# Designing a nanobody against a Nocardia recombinase domain

The target is a Nocardia protein containing a resolvase/invertase-type recombinase catalytic domain. The site combines an exposed beta strand with neighbouring helices and loops.

Target sequence: MKFRPTAVGYLRCDVSGAQQQWDEDQIRSVAKRMGYDLAKIVVVDGRGNERPLVGLKTTVTRLGAEAVFTASLAHFPGEDVPADLVRSVDVVTVSPENTYARAGASS

Starting nanobody: EVQLLESGGGEVQPGGSLRLSCAASGFTLSERIMSWYRQAPGKQREWVSIIFSSGATRYAESVKGRFTISRDNAKNTLYLQMSSLRAEDTAVYYCARHSQEIELDDLDGAVDYWGQGTLVTVKP

This is the structural model for those sequences.
């Protein structure tokens, strides 16, 4: 049986810049290799968005996603793993590849 | 107040070219994700092309290689350069501004402002 847990991708346009298609492709590729079904990629412009993670969290909840994939932590506010996000899902970066597991995110 | 004002539509022969313009006001166009859509008579509106705030562009398969989306930041104007036009390109073309957050699989659900549309007719 090859049911895959659901994942959601997350990218900021202003962080990816000219590499946006490449970042999307890497997210899809790494998620597939790690055994996830990457159902959606949420893309946010960076201008004036005071709540850049609200849509991501809504999509995660709506789809029952177990992980969020992004290109790097630079895509998050403060360039760090959002504590309220990683409380409920694993966070995975692809460049470099790292996993920040939920349930108290260890080293 | 946000406004999107399209122009440049008209009649053209098959194989011809047109450039559509969308003058934006009330926001800085280069800081938003923008698209062109079209609606042929009796059909649902369909996505044609997108330009991300980063400048990256995408196209529907039916127009890839024939249409080019671009923008002029100094004029706050979005463009659609259409070439090799075909009868099936006949439609009302709309400029659209996306919300600040979109899902790549559902672009239609992420539009927060539509232009009035400009008619493109490709004569047989």
């Amino acid at each position: 049986m090859k049911f895959r847990p659901t994942a959601v991708g997350y990218l900021r346009c202003d962080v990816s810049g000219a590499q946006q298609q490449w970042d999307e492709d890497q997210i899809r590729s790494v998620a597939k290799r790690m055994g996830y079904d990457l159902a959606k990629i949420v893309v946010v412009d960076g201008r004036g968005n005071e709540r850049p993670l609200v849509g991501l969290k809504t999509t995660v909840t709506r789809l029952g996603a177990e992980a969020v994939f992004t290109a790097s932590l630079a895509h998050f506010p403060g360039e760090d793993v959002p504590a309220d996000l990683v409380r409920s899902v694993d966070v995975v970066t692809v460049s470099p590849e790292n996993t920040y597991a939920r349930a108290g995110a260890s080293s | 107040e946000v406004q999107l004002l399209e122009s440049g539509g008209g009649e053209v022969q098959p194989g011809g070219s047109l450039r559509l313009s969308c003058a934006a006001s009330g926001f800085t166009l280069s800081e938003r994700i923008m698209s062109w859509y079209r609606q042929a008579p009796g059909k649902q509106r369909e996505w044609v092309s997108i330009i991300f705030s980063s400048g990256a562009t995408r196209y529907a398969e039916s127009v890839k290689g024939r249409f080019t989306i671009s923008r002029d930041n100094a004029k706050n104007t979005l463009y659609l350069q259409m070439s090799s036009l075909r009868a099936e390109d006949t439609a009302v073309y709309y400029c659209a501004r996306h919300s600040q957050e979109i899902e790549l699989d559902d672009l239609d659900g992420a539009v927060d402002y539509w232009g009035q549309g400009t008619l493109v007719t490709v004569k047989p």

All structures and binding effects described here are computed; none are measured. Residues are numbered sequentially along each chain, not by an antibody scheme.

At the start, the binder's CDR3 loop forms backbone hydrogen bonds with target I41, V43 and D45, along the strand and just beyond it. CDR2 lies against target C13, G17 and the helix bearing Q20, Q21 and E24, while CDR1 reaches target C13, D45 and R47. Each mutant is made from and compared with the parent, the best design so far.

## Mutant 1: S53Y

Binder S53, in CDR2, only grazes target C13 and D45. Would S53Y be preferred over the parent for engaging the target?

Result: No, the parent is predicted to bind better and stays. The mutant cannot be placed reliably on the target, so its contacts are unknown. Tyrosine may be too bulky here.

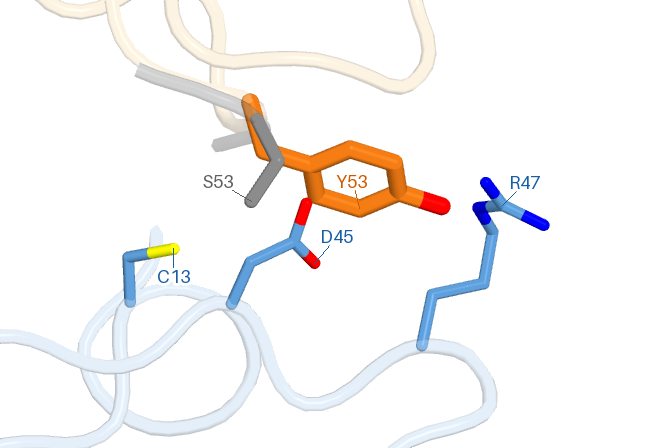
S53Y near target C13, D45 and R47, with the old side chain gray, the new one orange and target residues blue. Each close-up shows one of several predicted models, with close polar atoms joined by dashes; the text counts only contacts that most of the models share.

## Mutant 2: S54N+A56N

In CDR2, binder S54 rests against target C13 and G17, while binder A56 makes no lasting contact. How does S54N+A56N rate as a change to binding?

Result: Beneficial, by prediction, and this mutant becomes the parent. Binder N54 keeps the packing and adds hydrogen bonds to target Q20 and the backbone of C13 and G17. Binder N56 also bonds to the target G17 backbone. Amide side chains seem to suit this exposed backbone, though this comparison cannot divide the credit.

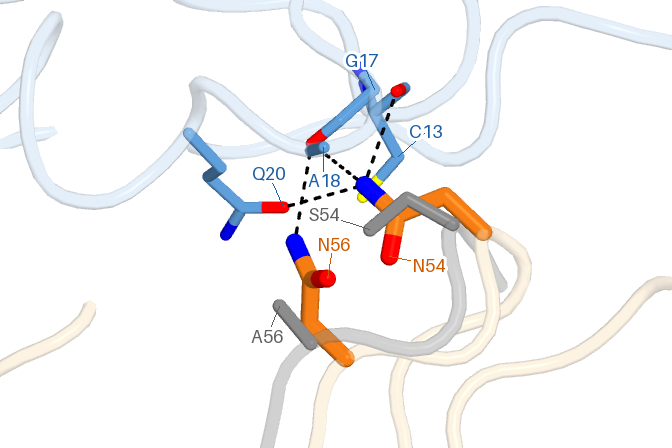
S54N+A56N beside target C13, G17, A18 and Q20.

## Mutant 3: L104S

Binder L104, in CDR3, nestles against target E24, I41 and V43 and pairs its backbone with that of I41. With L104S, does the binder become less sticky?

Result: Yes, it is predicted to be far less sticky, and the parent stays. Serine keeps the backbone bond but loses the packing, probably leaving nonpolar surface uncovered. Elsewhere, binder E101 loses its hydrogen bond to target G55, and binder N56 gains one to target Q20.

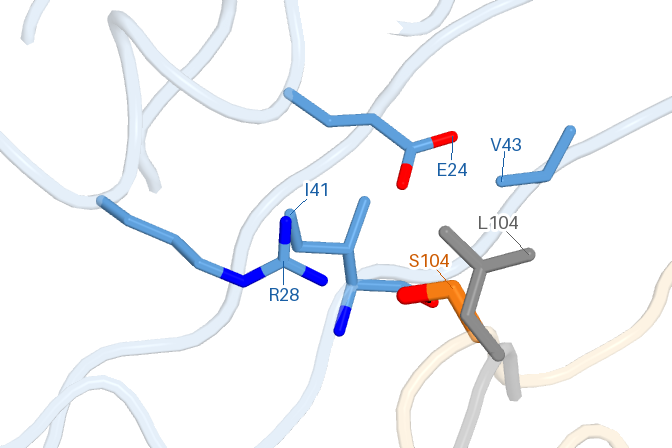
L104S with target E24, R28, I41 and V43.

## Mutant 4: N54S+E101Y

Binder N54 hydrogen-bonds to target C13, G17 and Q20. Binder E101, in CDR3, touches target V44 and bonds to the G55 backbone. Is binding lost with N54S+E101Y?

Result: No, predicted binding is about the same, and the parent stays. Binder S54 retains only packing against target G17. Binder Y101 keeps the glutamate's contacts, adds packing against target V42 and G55, and bonds to T59. A loss at one position may cancel a gain at the other.

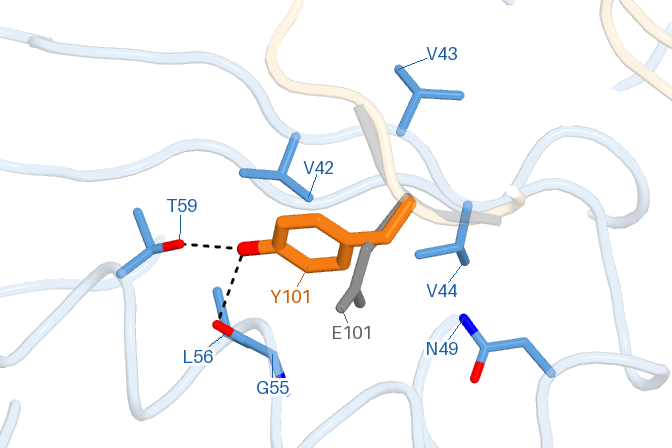
E101Y among target V42, V44, G55 and T59.

## Mutant 5: E31Q+L104K

Binder E31, in CDR1, brushes target D45, while binder L104 sits against target E24, I41 and V43. Would E31Q+L104K hurt how the binder sticks?

Result: Yes, it is predicted to hurt greatly, and neither change is kept. No dependable bound structure emerges. A charged lysine against nonpolar side chains is a plausible cause, but E31Q may contribute too.

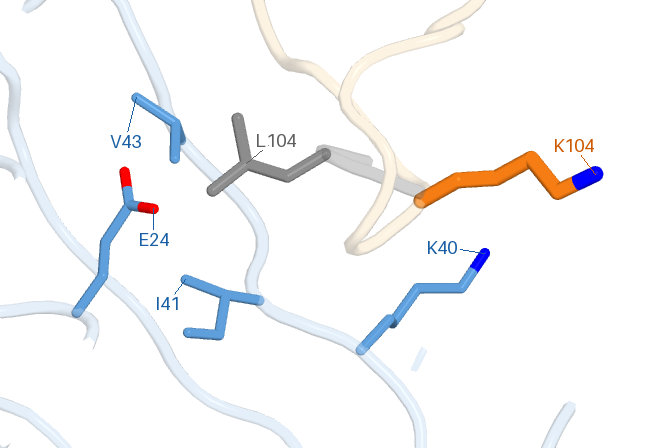
L104K near target E24, K40, I41 and V43.

## Mutant 6: E101Y

Binder E101 contacts target V44 and bonds to the G55 backbone. What does E101Y alone do to affinity?

Result: It raises predicted affinity and is carried forward. The tyrosine lies against target V42, V44, G55 and L56 and hydrogen-bonds to T59 and the G55 backbone. Binder Q100 also gains packing against target D45. The ring probably helps by bridging strand and helix. This design differs from mutant 4 only in keeping binder N54, which suggests that the asparagine contributes in its own right.

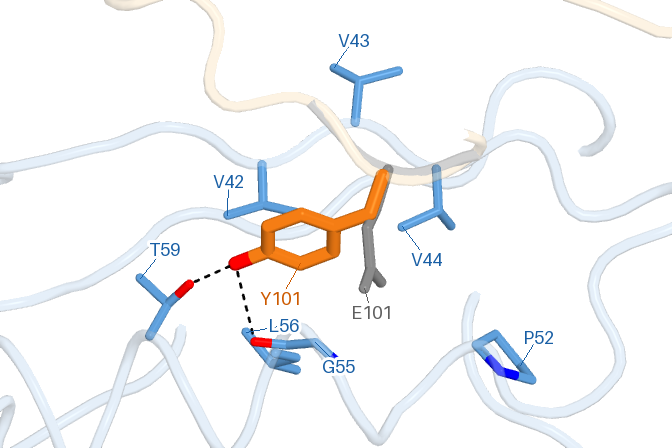
E101Y with target V42, V44, G55, L56 and T59.

## Mutant 7: L104I

Binder L104 contacts target E24, I41 and V43. Would L104I be preferred over the parent?

Result: No; neither is predicted to bind better, so leucine stays. Isoleucine keeps the backbone bond and the packing against target I41 and V43, but not E24. Binder Q100 loses its packing against target D45, and binder Y101 loses its target G55 bond and L56 contact. Covering the strand with a similar aliphatic side chain appears to be enough.

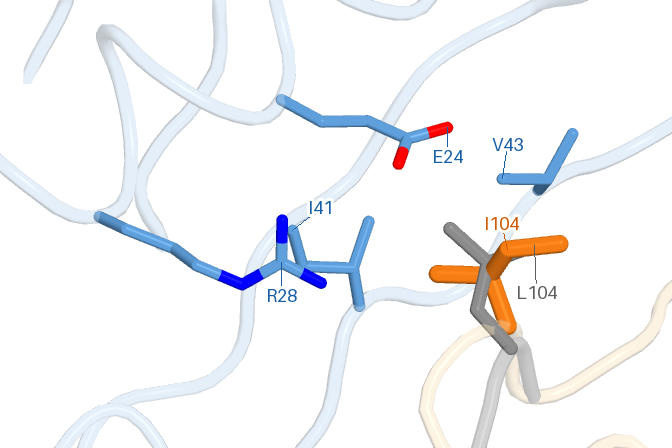
L104I beside target E24, R28, I41 and V43.

## Mutant 8: L104Y

Besides touching target E24, I41 and V43, binder L104 shares a backbone hydrogen bond with target I41. How does L104Y rate as a change to binding?

Result: Very harmful, by prediction, and it is dropped. Tyrosine bonds to target Q20 and E24 and still touches E24 and V43, but loses both the packing and the backbone bond at I41. Binder N56 gains a bond to target Q20. The larger ring likely pries the loop from the strand, a cost that new polar contacts do not repay.

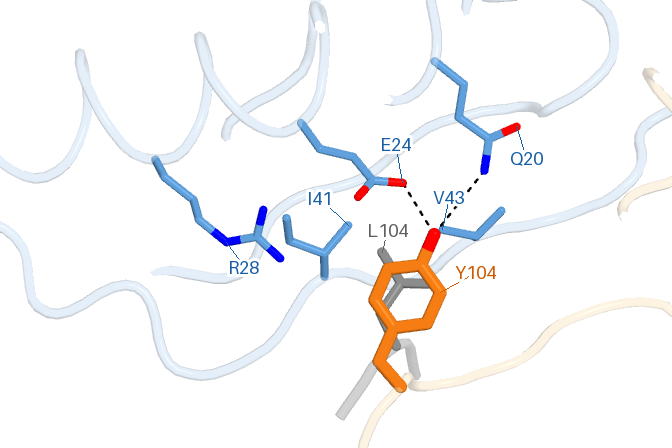
L104Y among target Q20, E24, I41 and V43.

## Mutant 9: F52T

Binder F52, in CDR2, lays its ring against target C13, Q20 and V43. With F52T, does the binder become less sticky?

Result: Yes, it is expected to be much less sticky, so phenylalanine stays. The mutant's position on the target is too uncertain to read contacts from. Threonine is probably too small to fill the space between the helical residues and the strand.

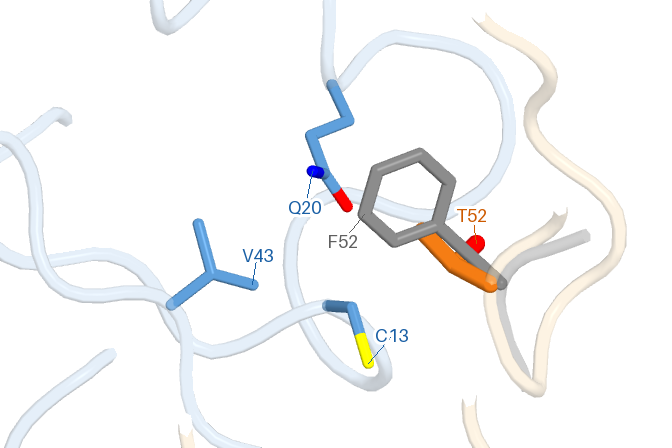
F52T with target C13, Q20 and V43.

## Mutant 10: F52Y+N56A

Binder F52 touches target C13, Q20 and V43, and binder N56 bonds to the target G17 backbone. Is binding lost with F52Y+N56A?

Result: Yes, predicted binding declines sharply, and the parent stays. Tyrosine touches the same residues as phenylalanine, while alanine loses hold of the target. The cost could come from burying a hydroxyl, from the missing hydrogen bond, or from both.

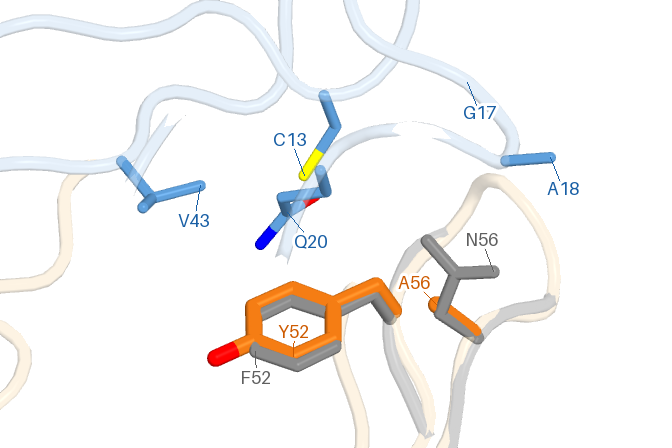
F52Y+N56A near target C13, G17, Q20 and V43.

## Mutant 11: I102H

Binder I102, in CDR3, pairs backbone to backbone with target V43. Would I102H hurt how the binder sticks?

Result: Yes, it is predicted to hurt badly and is not kept. The backbone bond survives, but binder Q100 loses its packing against target D45, and binder Y101 loses its target G55 bond and L56 contact. Mutant 7 tolerates those same losses, so the contacts do not explain the drop. Perhaps beta-branched isoleucine better supports the loop's extended shape.

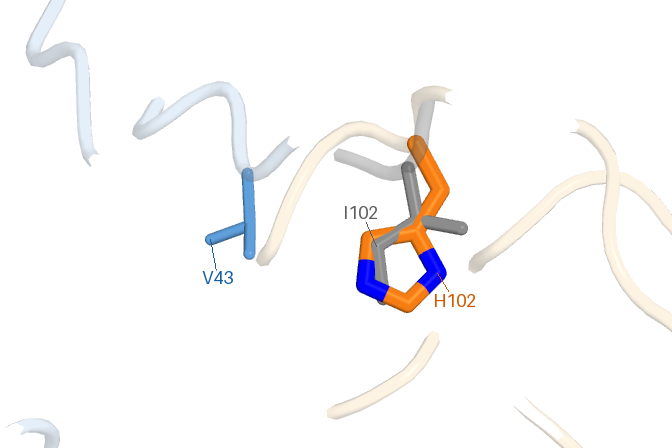
I102H beside target V43.

## Mutant 12: E31H+Q100P

Binder E31 lightly touches target D45 and R47. Binder Q100, in CDR3, rests against target D45 and N49 and shares a backbone bond with D45. What does E31H+Q100P do to affinity?

Result: It leaves computed affinity about unchanged, and the parent stays. Histidine settles against target R47, proline keeps only the backbone bond, and binder Y101 loses contact with target L56. Binder position 100 may work mainly through its backbone carbonyl, which proline retains, although the changes could also offset each other.

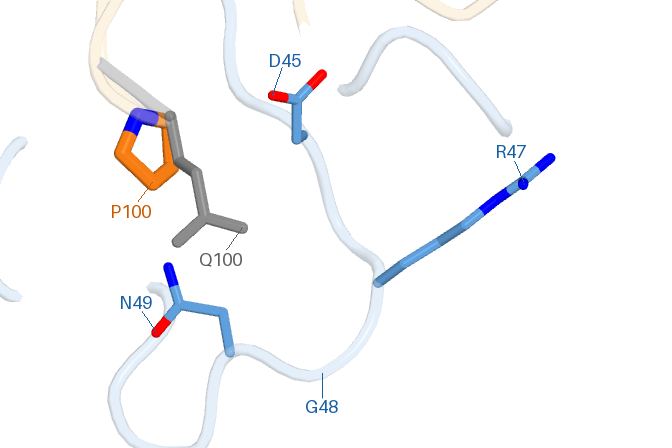
Q100P with target D45, R47, G48 and N49.

## Mutant 13: S53F

In this parent, binder S53 hydrogen-bonds to target D45. Would S53F be preferred for engaging the target?

Result: No, the parent is predicted to bind far better and stays. Phenylalanine touches target C13, D14, D45 and R47 but cannot make serine's bond. Binder N56 gains a bond to target Q20, yet binder N54 and Q100 lose packing against target G17 and D45 respectively, and binder Y101 loses its target G55 bond. As with S53Y, bulk probably disturbs the surrounding fit.

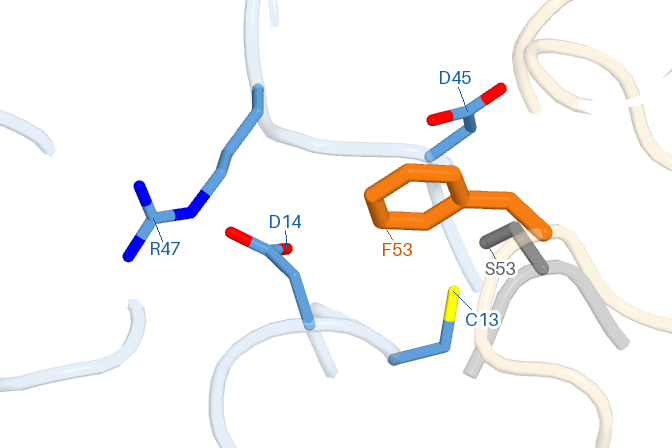
S53F among target C13, D14, D45 and R47.

## Mutant 14: R58Y

Binder R58, in CDR2, hydrogen-bonds to target Q21 and forms a salt bridge with E24. How does R58Y rate as a change to binding?

Result: Strongly harmful, as modelled, so arginine stays. Tyrosine leans on target Q21 and hydrogen-bonds to E24. A neutral hydroxyl seems a poor substitute for a positive charge beside this acidic residue.

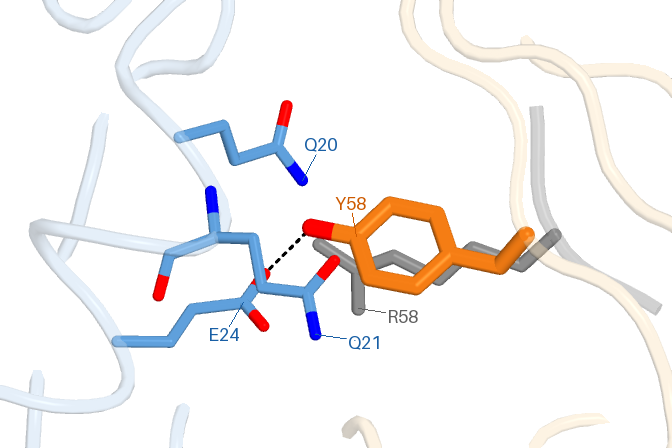
R58Y near target Q20, Q21 and E24.

## Mutant 15: S53R+N56V

Binder S53 bonds to target D45, and binder N56 to the target G17 backbone. With S53R+N56V, does the binder become less sticky?

Result: Yes, it is predicted to be far less sticky, and neither change is kept. Arginine lies against target D45 and bonds to its backbone without forming a salt bridge. Valine only skims target G17 and A18. Crowding by arginine and loss of the asparagine's bond are both plausible causes.

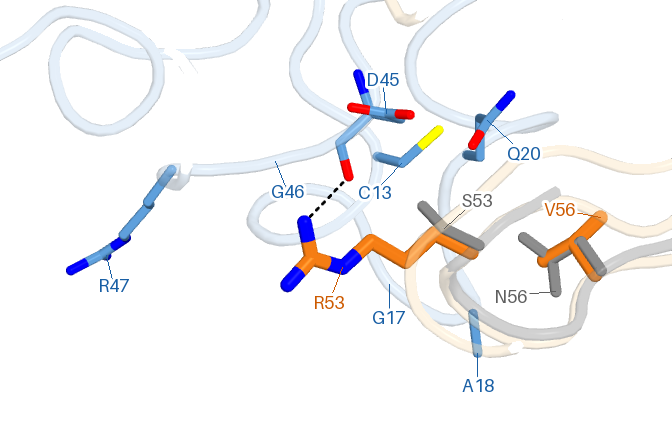
S53R+N56V with target C13, G17, A18 and D45.

## Mutant 16: A110Y

Binder A110, in CDR3, has no consistent contact with the target. Is binding lost with A110Y?

Result: No, predicted binding improves, and this mutant becomes the parent. Tyrosine makes only glancing contact with target R62, and binder Y101 loses contact with target L56. These contacts do not explain the gain; the ring might steady CDR3 itself.

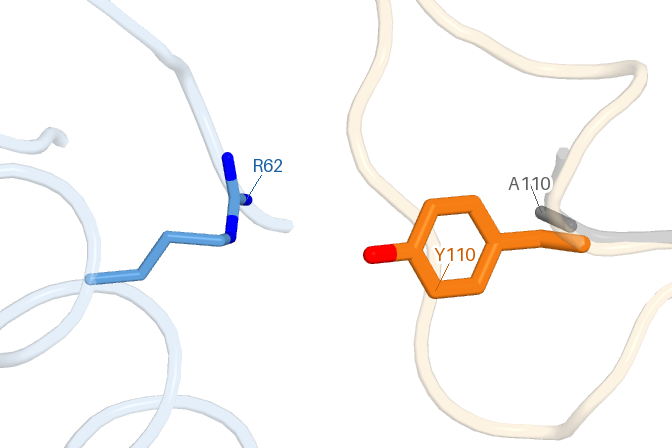
A110Y beside target R62.

## Mutant 17: I102M+L104N

Binder I102 and L104 pair their backbones with target V43 and I41 respectively. Both touch target V43, and the leucine also contacts target E24 and I41. Would I102M+L104N hurt how the binder sticks?

Result: Yes, it is predicted to hurt severely, and the parent stays. Both backbone bonds persist, but methionine loses the packing against target V43. Asparagine bonds to target E24 and keeps only the V43 packing, while binder E103 loses its salt bridge with target K40. Poorer nonpolar coverage of the strand is a likely cause, though neither change is isolated.

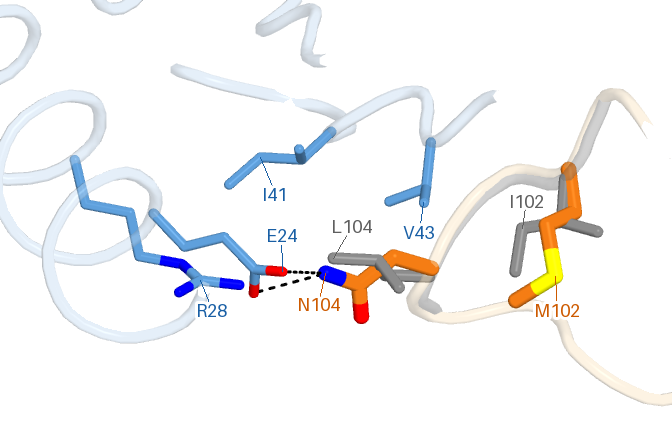
I102M+L104N near target E24, R28, I41 and V43.

## The best design

The best design is mutant 16, which carries S54N+A56N+E101Y+A110Y. It is predicted to bind far better than the starting nanobody, and its interface is modelled with confidence.

Final sequence: EVQLLESGGGEVQPGGSLRLSCAASGFTLSERIMSWYRQAPGKQREWVSIIFSNGNTRYAESVKGRFTISRDNAKNTLYLQMSSLRAEDTAVYYCARHSQYIELDDLDGYVDYWGQGTLVTVKP

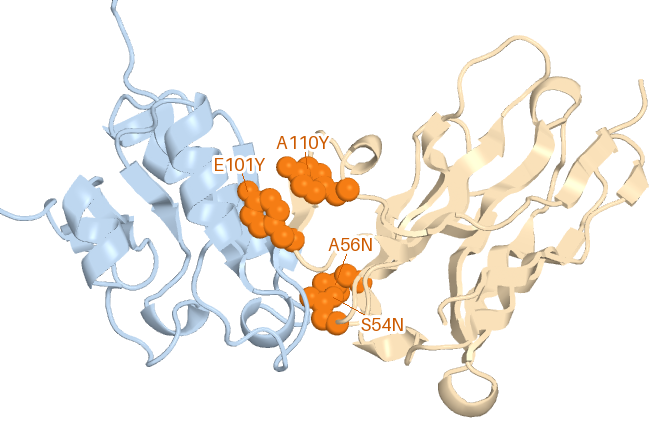
The whole final complex, with the target pale blue, the binder pale orange and the side chains changed by S54N+A56N+E101Y+A110Y as orange spheres.

## What this target wants from a binder

The predictions favor a CDR3 that pairs with the target's exposed strand and covers it with aliphatic side chains: isoleucine at binder position 102 and leucine or isoleucine at 104. Tyrosine at 101 links that strand to target G55 and T59, and tyrosine at binder 110 helps for unclear reasons. Acidic binder E103 and D105, never varied, meet the basic patch of target K40 and R62.

In the binder's CDR2, the predictions favor phenylalanine at 52 for packing, a small serine at 53, asparagines at 54 and 56 for the target's exposed backbone, and arginine at 58 opposite target E24. Support is firmer for binder N54 than for N56, which is never changed alone.

The predictions argue against bulk at binder position 53, shrinking 52, removing the charge at 58, histidine at 102, and polar or aromatic side chains at 104. An added hydrogen bond is not expected to make up for lost nonpolar packing along the strand.